# Side-chain swaps in a nanobody against a Paenibacillus DUF1436 family protein

The target was a DUF1436 family protein from an unclassified Paenibacillus.

Target sequence: MNFDFKDVTVYVDKSNDLFFVPHGIWTVHKVTAEVNNIVELRHPYNTEELQSVIEESFKRCYSQEVDNDFPKVTAIEKHLKIKGYKKAIKNKKVVNLHWDEEGYQVTPTTYSDKKGYVHQEGNTFFLGKELNESSLAEALLKAIRLSEN

Starting nanobody, numbered sequentially rather than by an antibody scheme: QVQLQESGGGLVAAGGSLRLSCAASGNTDNLFFMGWYRQAPGKERELVASILFNGFPIYADSVKGRFTISRDNAKNTVYLAMASLKPEDTAVYYCAAGDLDGDYSSIVYPEDVDYWGQGTQVTVSS

Predicted starting complex, target first:
């Protein structure tokens, strides 16, 4: 199976702690979805630490094939040990990190109770393939400021 | 309770396109996903596409690149744009939805889905 793209969902809590949820494949179902292989980074952090964690989270995408039954709870619920997705995401922002053949993208979101997290497609940061050592970290920080919970 | 109403099915030649719609009504404020399953005669109902509360779309491998799911949150409506249709896409297409406090597995397992529409037939002729 060829994986021409990678996605990471970043949850940001009110303390600016970060939870990077890589996407993987559930091979029996042939579905790409969030997997419980979260990288956590607690505030405070510098751009070097943030860049390193972002890179680790992309490395975790498709790092394990999962052929077990699809889970009944989301990765963020399991990681936080909170029953109920709405409770687990309370007061959290989401930013989407994406990679494909055209390079890296960072997309902020807007949350509402009726709509969930809506991607702000017009505010996507397109970073291309040529990155300096802090490009992803800087884009993520900007996207967090643009995101609404 | 949530009610789902599909529209847009029909007969189309291979290589053609169709657009399915699913309008949700009732207590729609806490849906975790809306999406589409399909069932061909003699086969089990299978996921086609879903759009999740976190905004991320999910596609079955067999339709990726050909089908696009989208959502109009103002109307509580999801759409399935189907292109490059093949005879094997012939099926009854069911709108599906799951509650936020239901099982996450409902995006994959039809037995875990909380709400179903009545279905709309899509027939792709050779």
């Amino acid at each position: 199976m060829n994986f021409d793209f990678k996605d990471v969902t970043v949850y940001v809590d009110k303390s600016n702690d970060l939870f990077f949820v890589p996407h993987g494949i559930w091979t029996v179902h042939k579905v790409t979805a969030e997997v419980n292989n979260i990288v956590e980074l607690r505030h405070p952090y510098n751009t070097e630490e943030l860049q390193s964690v972002i890179e680790e989270s992309f490395k975790r995408c498709y790092s394990q094939e999962v052929d077990n039954d699809f889970p009944k709870v989301t990765a963020i619920e399991k990681h936080l040990k909170i029953k109920g997705y709405k409770k687990a995401i309370k007061n959290k922002k989401v930013v989407n990190l994406h990679w494909d053949e055209e390079g890296y993208q960072v997309t902020p979101t807007t949350y509402s109770d009726k709509k969930g997290y809506v991607h702000q497609e017009g505010n996507t940061f397109f970073l291309g393939k040529e990155l300096n050592e802090s490009s992803l970290a800087e884009a993520l920080l900007k996207a967090i400021r643009l995101s609404e919970n | 309770q949530v009610q789902l109403q599909e529209s847009g099915g029909g007969l189309v030649a291979a290589g053609g396109s169709l657009r399915l719609s699913c309008a949700a009504s009732g207590n729609t404020d806490n849906l975790f996903f809306m999406g589409w399953y399909r069932q061909a005669p003699g086969k089990e109902r299978e996921l086609v596409a879903s759009i999740l509360f976190n905004g991320f779309p999910i596609y079955a491998d067999s339709v990726k690149g050909r089908f696009t799911i989208s959502r109009d949150n103002a109307k509580n409506t999801v759409y399935l744009a189907m292109a490059s249709l093949k005879p094997e896409d012939t099926a009854v297409y069911y709108c599906a939805a799951g509650d936020l406090d239901g099982d996450y597995s409902s995006i994959v397992y039809p037995e875990d889905v909380d709400y179903w529409g009545q279905g709309t037939q899509v027939t792709v002729s050779s």

Every structure and binding verdict here came from computation, and none from experiment.

## Phe32 to Gln

The first candidate changed the binder's Phe32 to Gln in CDR1, where the ring had rested against target Thr74 and Tyr85. Versus the starting design, this variant was predicted to be much the weaker binder, and it was dropped.

No reliable complex emerged. A flexible, polar amide was probably a poor substitute for a flat, nonpolar face beside the target's tyrosine.

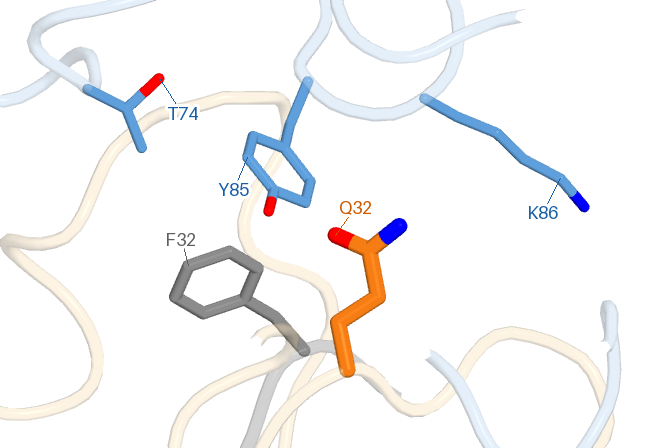
Phe32 to Gln, laid onto the earlier design's pose near target Thr74, Tyr85 and Lys86, with the old side chain gray, the new one orange and target residues blue. The close-ups each come from a single predicted structure, whose polar contacts are dashed; the text follows the consensus of the predictions, so the two can differ.

## Tyr104 to Ile

Next came Tyr104 to Ile in CDR3. The tyrosine lay along the target loop from Phe70 to Thr74, sharing a backbone hydrogen bond with Lys72. Predicted binding went up, and this candidate became the incumbent.

Isoleucine kept those contacts, so a branched hydrocarbon could apparently fill the site in this background. The contacts didn't explain the gain, however: binder Gly55 lost its backbone bond to target Tyr117, and binder Tyr109 stopped leaning on target Phe70.

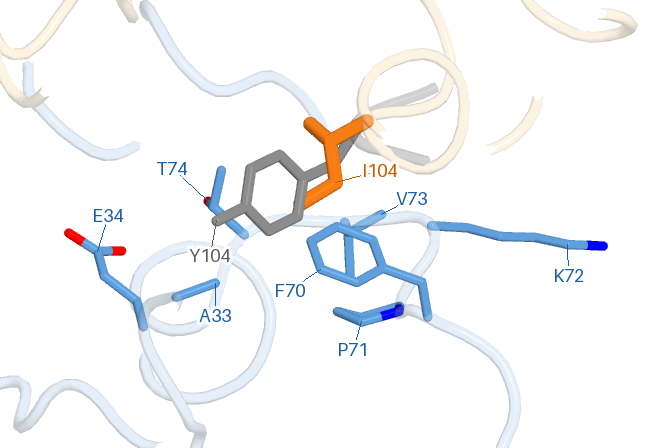
Tyr104 to Ile, with target Ala33, Glu34 and Phe70 through Thr74.

## Gly55 to Leu

This candidate changed Gly55 to Leu in CDR2, where the glycine only grazed target Tyr117 and His119. Given the swap, the model expected sharply diminished binding, so Gly55 stayed.

The variant could not be placed with confidence. Leucine may have fitted poorly against the target strand or disturbed the binder's loop, but the cause was unclear.

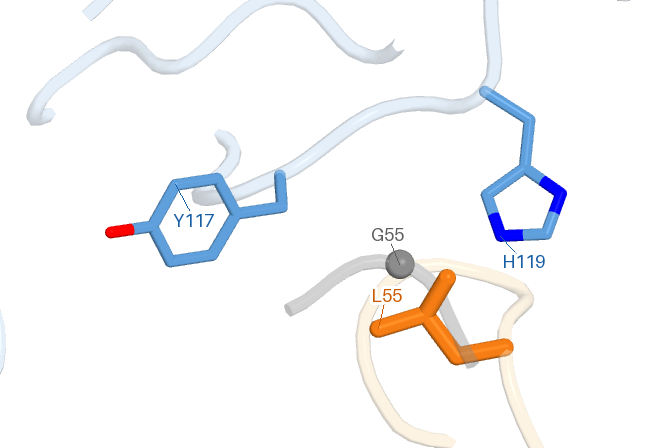
Gly55 to Leu, beside target Tyr117 and His119.

## Phe53 to Gly

The swap here was Phe53 to Gly. This CDR2 ring nestled among target Tyr85, Ile89, Tyr111 and Gly116, while its backbone hydrogen-bonded to that of Tyr117. Against the incumbent, the variant lost heavily on predicted affinity and was discarded.

There was no dependable pose. Glycine could in principle make the same backbone bond, but it left nothing to fill the largely hydrophobic pocket, which likely removed an anchor.

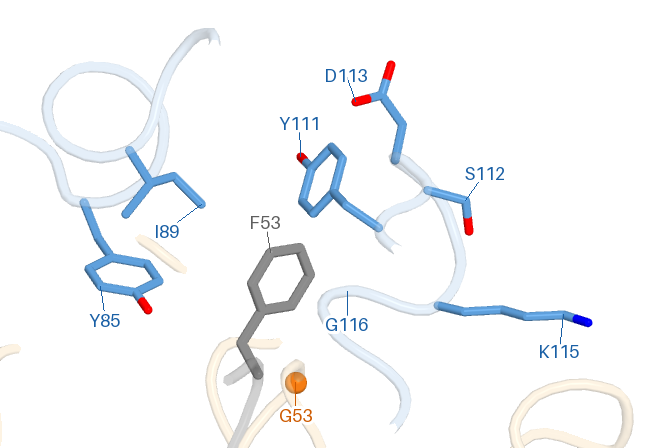
Phe53 to Gly, laid onto the earlier design's pose, among target residues including Tyr85, Ile89, Tyr111 and Gly116.

## Phe53 to Ile and Asp103 to Glu

This candidate paired Phe53 to Ile, in that same pocket, with Asp103 to Glu in CDR3, where the aspartate touched target Lys72. My read of the prediction was a loss in affinity, and neither swap was kept.

Ile53 held on to target Tyr85, Gly116 and the Tyr117 backbone bond, but no longer reached Ile89 or Tyr111. Glu103 formed a salt bridge with Lys72, and binder Arg71 gained a hydrogen bond to the backbone of target Lys115. An underfilled pocket plausibly outweighed these additions, though the swaps weren't tested separately.

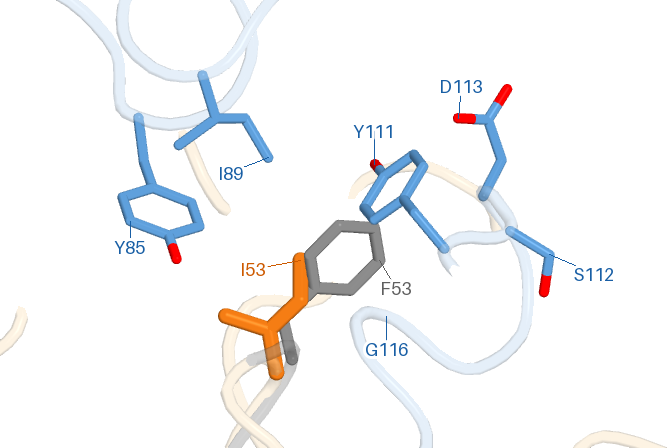
Phe53 to Ile, among target residues including Tyr85, Ile89, Tyr111 and Gly116.

## Met34 to Thr

The next swap was Met34 to Thr, at a CDR1 position with no persistent target contact. Versus the incumbent, this variant was predicted to be the stronger binder, and it took over.

Threonine made no lasting contact either, but the backbone of binder Gly55 picked up a hydrogen bond to target His119. Position 34 usually points into a nanobody's core, so the smaller residue may have acted indirectly by shifting the loops.

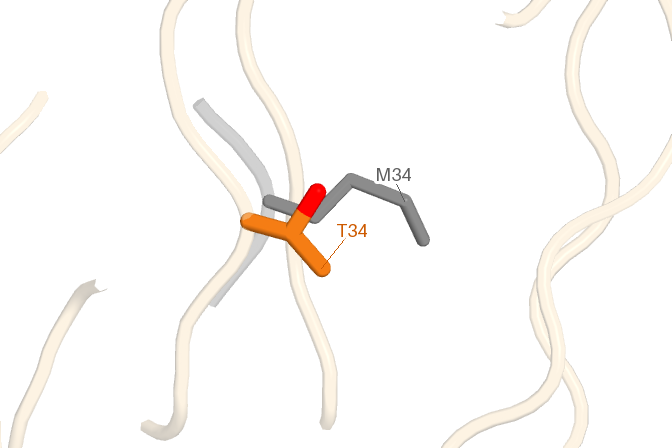
Met34 to Thr, with no target residue near enough to be drawn.

## Asn30 to Gly and Phe32 to His

Two CDR1 swaps came together: Asn30 to Gly and Phe32 to His. The asparagine brushed target Lys86, and the phenylalanine sat against Thr74 and Tyr85. Modelled binding went down steeply, leaving the incumbent in place.

No trustworthy arrangement was found. Histidine is smaller and more polar than phenylalanine, so the result echoed Gln32, although extra flexibility from Gly30 could also have contributed.

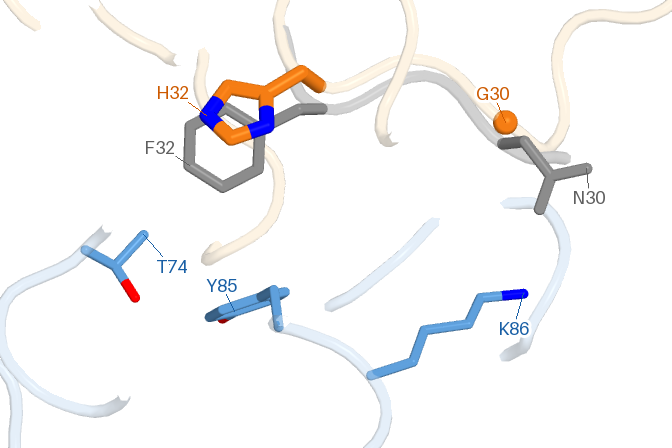
Phe32 to His and Asn30 to Gly, near target Thr74, Tyr85 and Lys86.

## Phe56 to Ser

This candidate changed Phe56 to Ser in CDR2, where the ring had pressed against target Asp7, His23 and Asn96. Given the swap, the model expected greatly improved binding, making it the new incumbent.

Ser56 hydrogen-bonded to target His23 and Glu34. Nearby, binder Asn54 settled against target Tyr117, Pro57 against His23 and Tyr59 against Phe5, while Gly55 gave up its His119 bond. This polar patch probably suited a hydroxyl better than a bulky ring, and the smaller residue seemed to let its neighbors move closer.

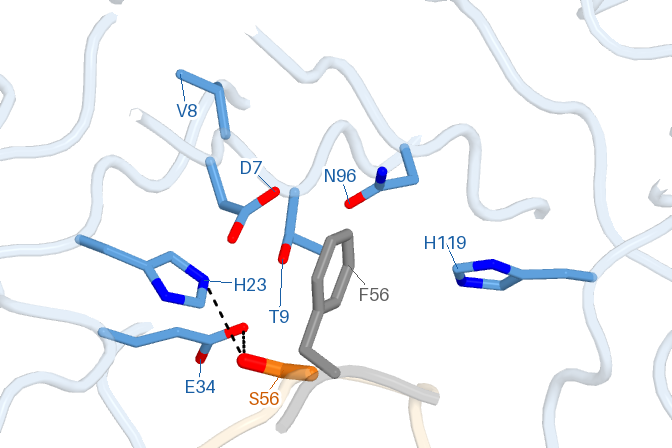
Phe56 to Ser, with target residues including Asp7, Thr9, His23, Glu34 and Asn96.

## Ile104 to Tyr

Here the swap was Ile104 to Tyr, restoring the original residue where isoleucine lay along target Phe70 to Thr74 and bonded to the Lys72 backbone. Against the incumbent, the variant lost by a wide margin on predicted affinity, so isoleucine remained.

Tyrosine touched most of the loop but missed Val73 and the backbone bond. Binder Ser105 also lost its backbone bond to target Pro71, and binder Phe53 slipped off target Lys86, although binder Asn30 gained a hydrogen bond there. In this background, the larger ring apparently disrupted the pairing of the two loops.

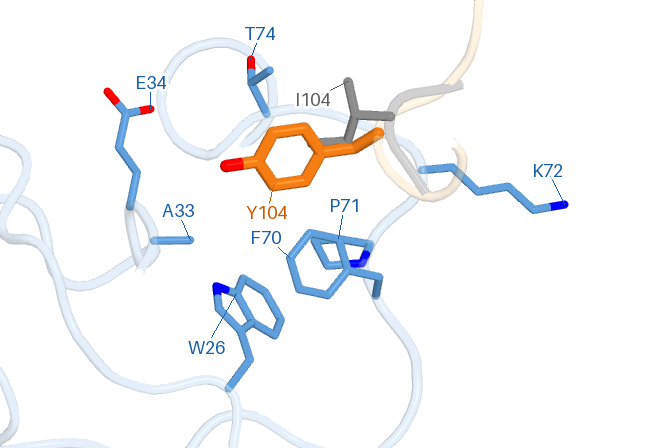
Ile104 to Tyr, with target residues including Phe70, Pro71, Lys72 and Thr74.

## Ile104 to Asp

The following candidate changed Ile104 to Asp, against the same Phe70 to Thr74 stretch of the target. I read the prediction as a large drop in affinity, and the swap was set aside.

Aspartate only skimmed target Lys72, and binder Asp103 lost touch with that lysine. Farther away, binder Pro57 left target His23 and binder Asn73 lost a bond to target Lys115. Despite the nearby positive charge, the site seemed to need nonpolar bulk that a short carboxylate couldn't supply.

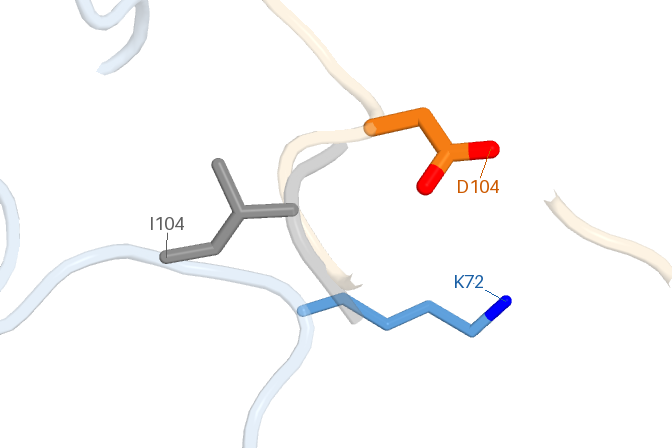
Ile104 to Asp beside target Lys72, with the old binder laid onto the new pose.

## Asn54 to Val

This candidate changed Asn54 to Val in CDR2. The asparagine hydrogen-bonded to target Tyr11 and Glu34 and rested against Tyr117. Versus the incumbent, the variant was predicted to be a far weaker binder and wasn't carried forward.

Valine touched target Val94 and Tyr117 but couldn't make the side-chain hydrogen bonds. Binder Ser56 lost target Glu34 and binder Pro57 lost target His23, though binder Phe53 reached target Lys115. A branched, nonpolar group here probably pushed CDR2 away from its polar partners.

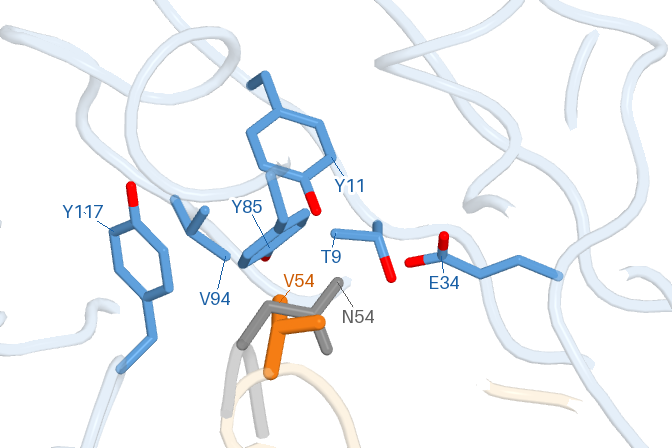
Asn54 to Val, with target residues including Tyr11, Glu34, Val94 and Tyr117.

## Ile104 to Gly

Next was Ile104 to Gly, removing the side chain that lay along target Phe70 to Thr74. Predicted binding fell a long way, and the incumbent stood.

The model found no convincing pose. Losing the nonpolar contact while loosening CDR3 likely made its backbone pairing with the target hard to maintain.

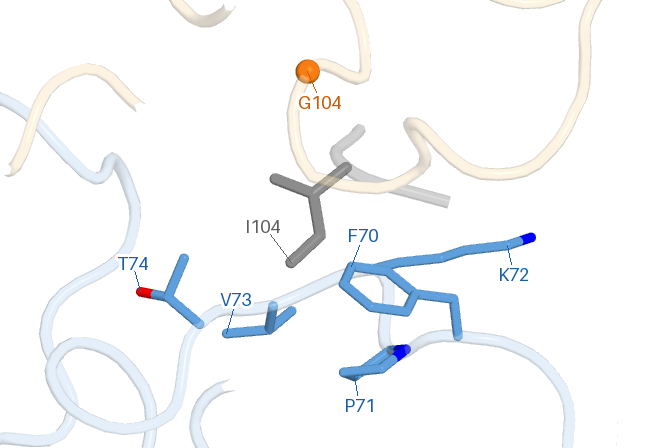
Ile104 to Gly, beside target Phe70 through Thr74.

## Phe53 to Leu and Ser105 to Trp

This candidate combined Phe53 to Leu with Ser105 to Trp. The phenylalanine contacted target Tyr85, Lys86, Ile89, Tyr111 and Gly116, with a backbone bond to Tyr117. The CDR3 serine touched target Lys72 and shared a backbone bond with Pro71. Given both swaps, the model expected severely diminished binding, and neither was adopted.

The complex was too uncertain to interpret. Leucine may have underfilled the pocket, tryptophan may have crowded the target loop, or both.

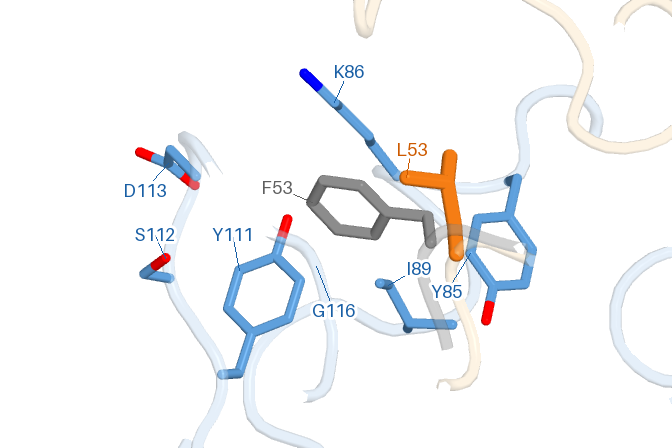
Phe53 to Leu, among target residues including Tyr85, Lys86, Ile89 and Tyr111.

## Asn54 to Trp and Leu100 to Lys

Here Asn54 to Trp came with Leu100 to Lys. The asparagine engaged target Tyr11, Glu34 and Tyr117, while the CDR3 leucine leaned on target Tyr85 and Lys86. Against the incumbent, this candidate lost badly on computed affinity and was dropped.

It yielded no credible docking. Tryptophan might have been too large for position 54, and lysine would have brought a like charge near target Lys86, but the two effects couldn't be separated.

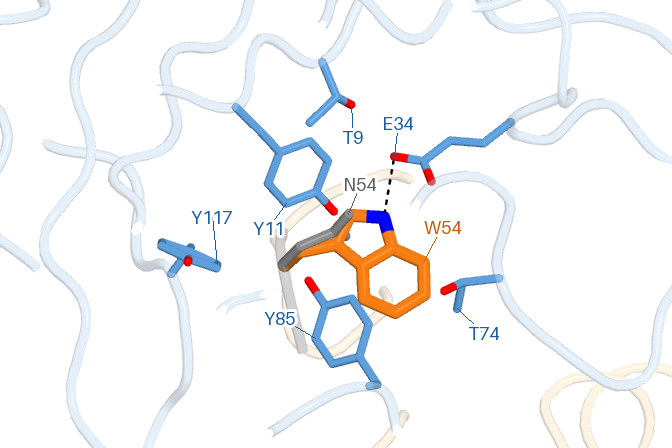
Asn54 to Trp, with target residues including Tyr11, Glu34, Tyr85 and Tyr117.

## Gly55 to Trp

This swap was Gly55 to Trp, where glycine made only glancing contact with target Tyr117 and His119. My read of the prediction was no real difference in affinity, so the incumbent kept its glycine.

Tryptophan spread across target Tyr117, Val118 and His119. Binder Phe53 gained target Lys115 but lost Ile89, binder Arg71 lost its bond to the target Tyr117 backbone, and binder Leu100 left target Tyr85. Gains and losses seemed to cancel. Size alone therefore couldn't explain the Leu55 result; a flat ring may have fitted better, or the intervening swaps may have mattered.

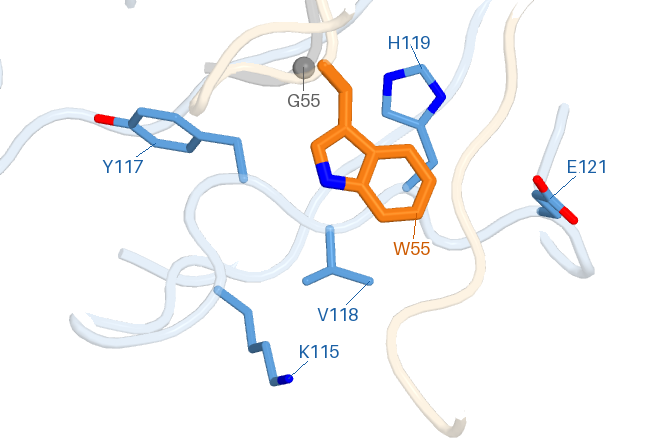
Gly55 to Trp, with target residues including Tyr117, Val118 and His119.

## Asn54 to Gly and Ile104 to Tyr

This candidate paired Asn54 to Gly with Ile104 to Tyr. The asparagine bonded to target Tyr11 and Glu34 and touched Tyr117, while the isoleucine lay along target Phe70 to Thr74. Versus the incumbent, the variant was predicted to be the stronger binder, and both swaps were kept.

Gly54 hydrogen-bonded through its backbone to target Tyr85, and Tyr104 now engaged the whole loop, including the Lys72 backbone bond. Binder Leu52 reached target Tyr85, and the backbones of binder Asp29 and Gly55 bonded to target Lys86 and His119, respectively. Contacts from binder Asp29, Ile58 and Asn73 to target Lys114, Val31 and Val118 were lost.

Tyr104 alone had fared poorly on this same incumbent, so Gly54 made the difference, perhaps by letting the binder reseat enough to accommodate the ring. Glycine was never tried alongside Ile104.

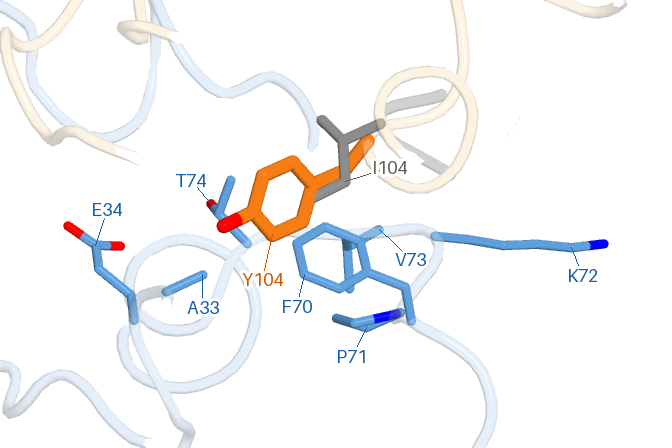
Ile104 to Tyr, with target Ala33, Glu34 and Phe70 through Thr74.

## The resulting design

That last candidate was the overall best, with a confidently modelled interface and far better predicted binding than the start. Its net changes were Met34 to Thr, Asn54 to Gly and Phe56 to Ser.

Final sequence: QVQLQESGGGLVAAGGSLRLSCAASGNTDNLFFTGWYRQAPGKERELVASILFGGSPIYADSVKGRFTISRDNAKNTVYLAMASLKPEDTAVYYCAAGDLDGDYSSIVYPEDVDYWGQGTQVTVSS

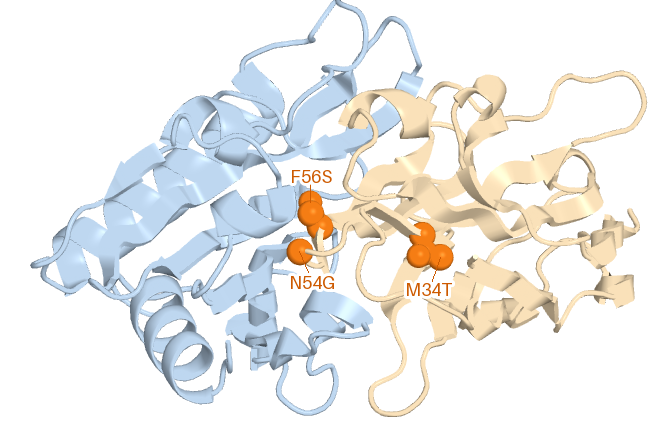
The whole final complex, with the target pale blue, the binder pale orange and side chains that differ from the start as orange spheres.

## What this target wanted from a binder

The predictions favored aromatic anchors around target Tyr85: binder Phe53 in the pocket shared with Ile89 and Tyr111, and binder Phe32 beside Thr74. Every candidate that replaced either did worse, though several carried a second swap.

Elsewhere in CDR2, they favored small residues. Ser56 ended up hydrogen-bonded to target Thr9, His23 and Glu34, and Gly54 paired well with Tyr104, whereas Val54 was costly. Gly55 sufficed, with tryptophan offering no advantage. Away from the interface, threonine was preferred to methionine at binder position 34.

In CDR3, position 104 needed a substantial, largely nonpolar side chain along target Phe70 to Thr74, with the backbone bonds to Pro71 and Lys72 intact. Isoleucine or tyrosine could serve, depending on the rest of the binder. The predictions argued against aspartate or glycine there, against shrinking the anchors, and against placing a large nonpolar ring on the polar patch around target His23.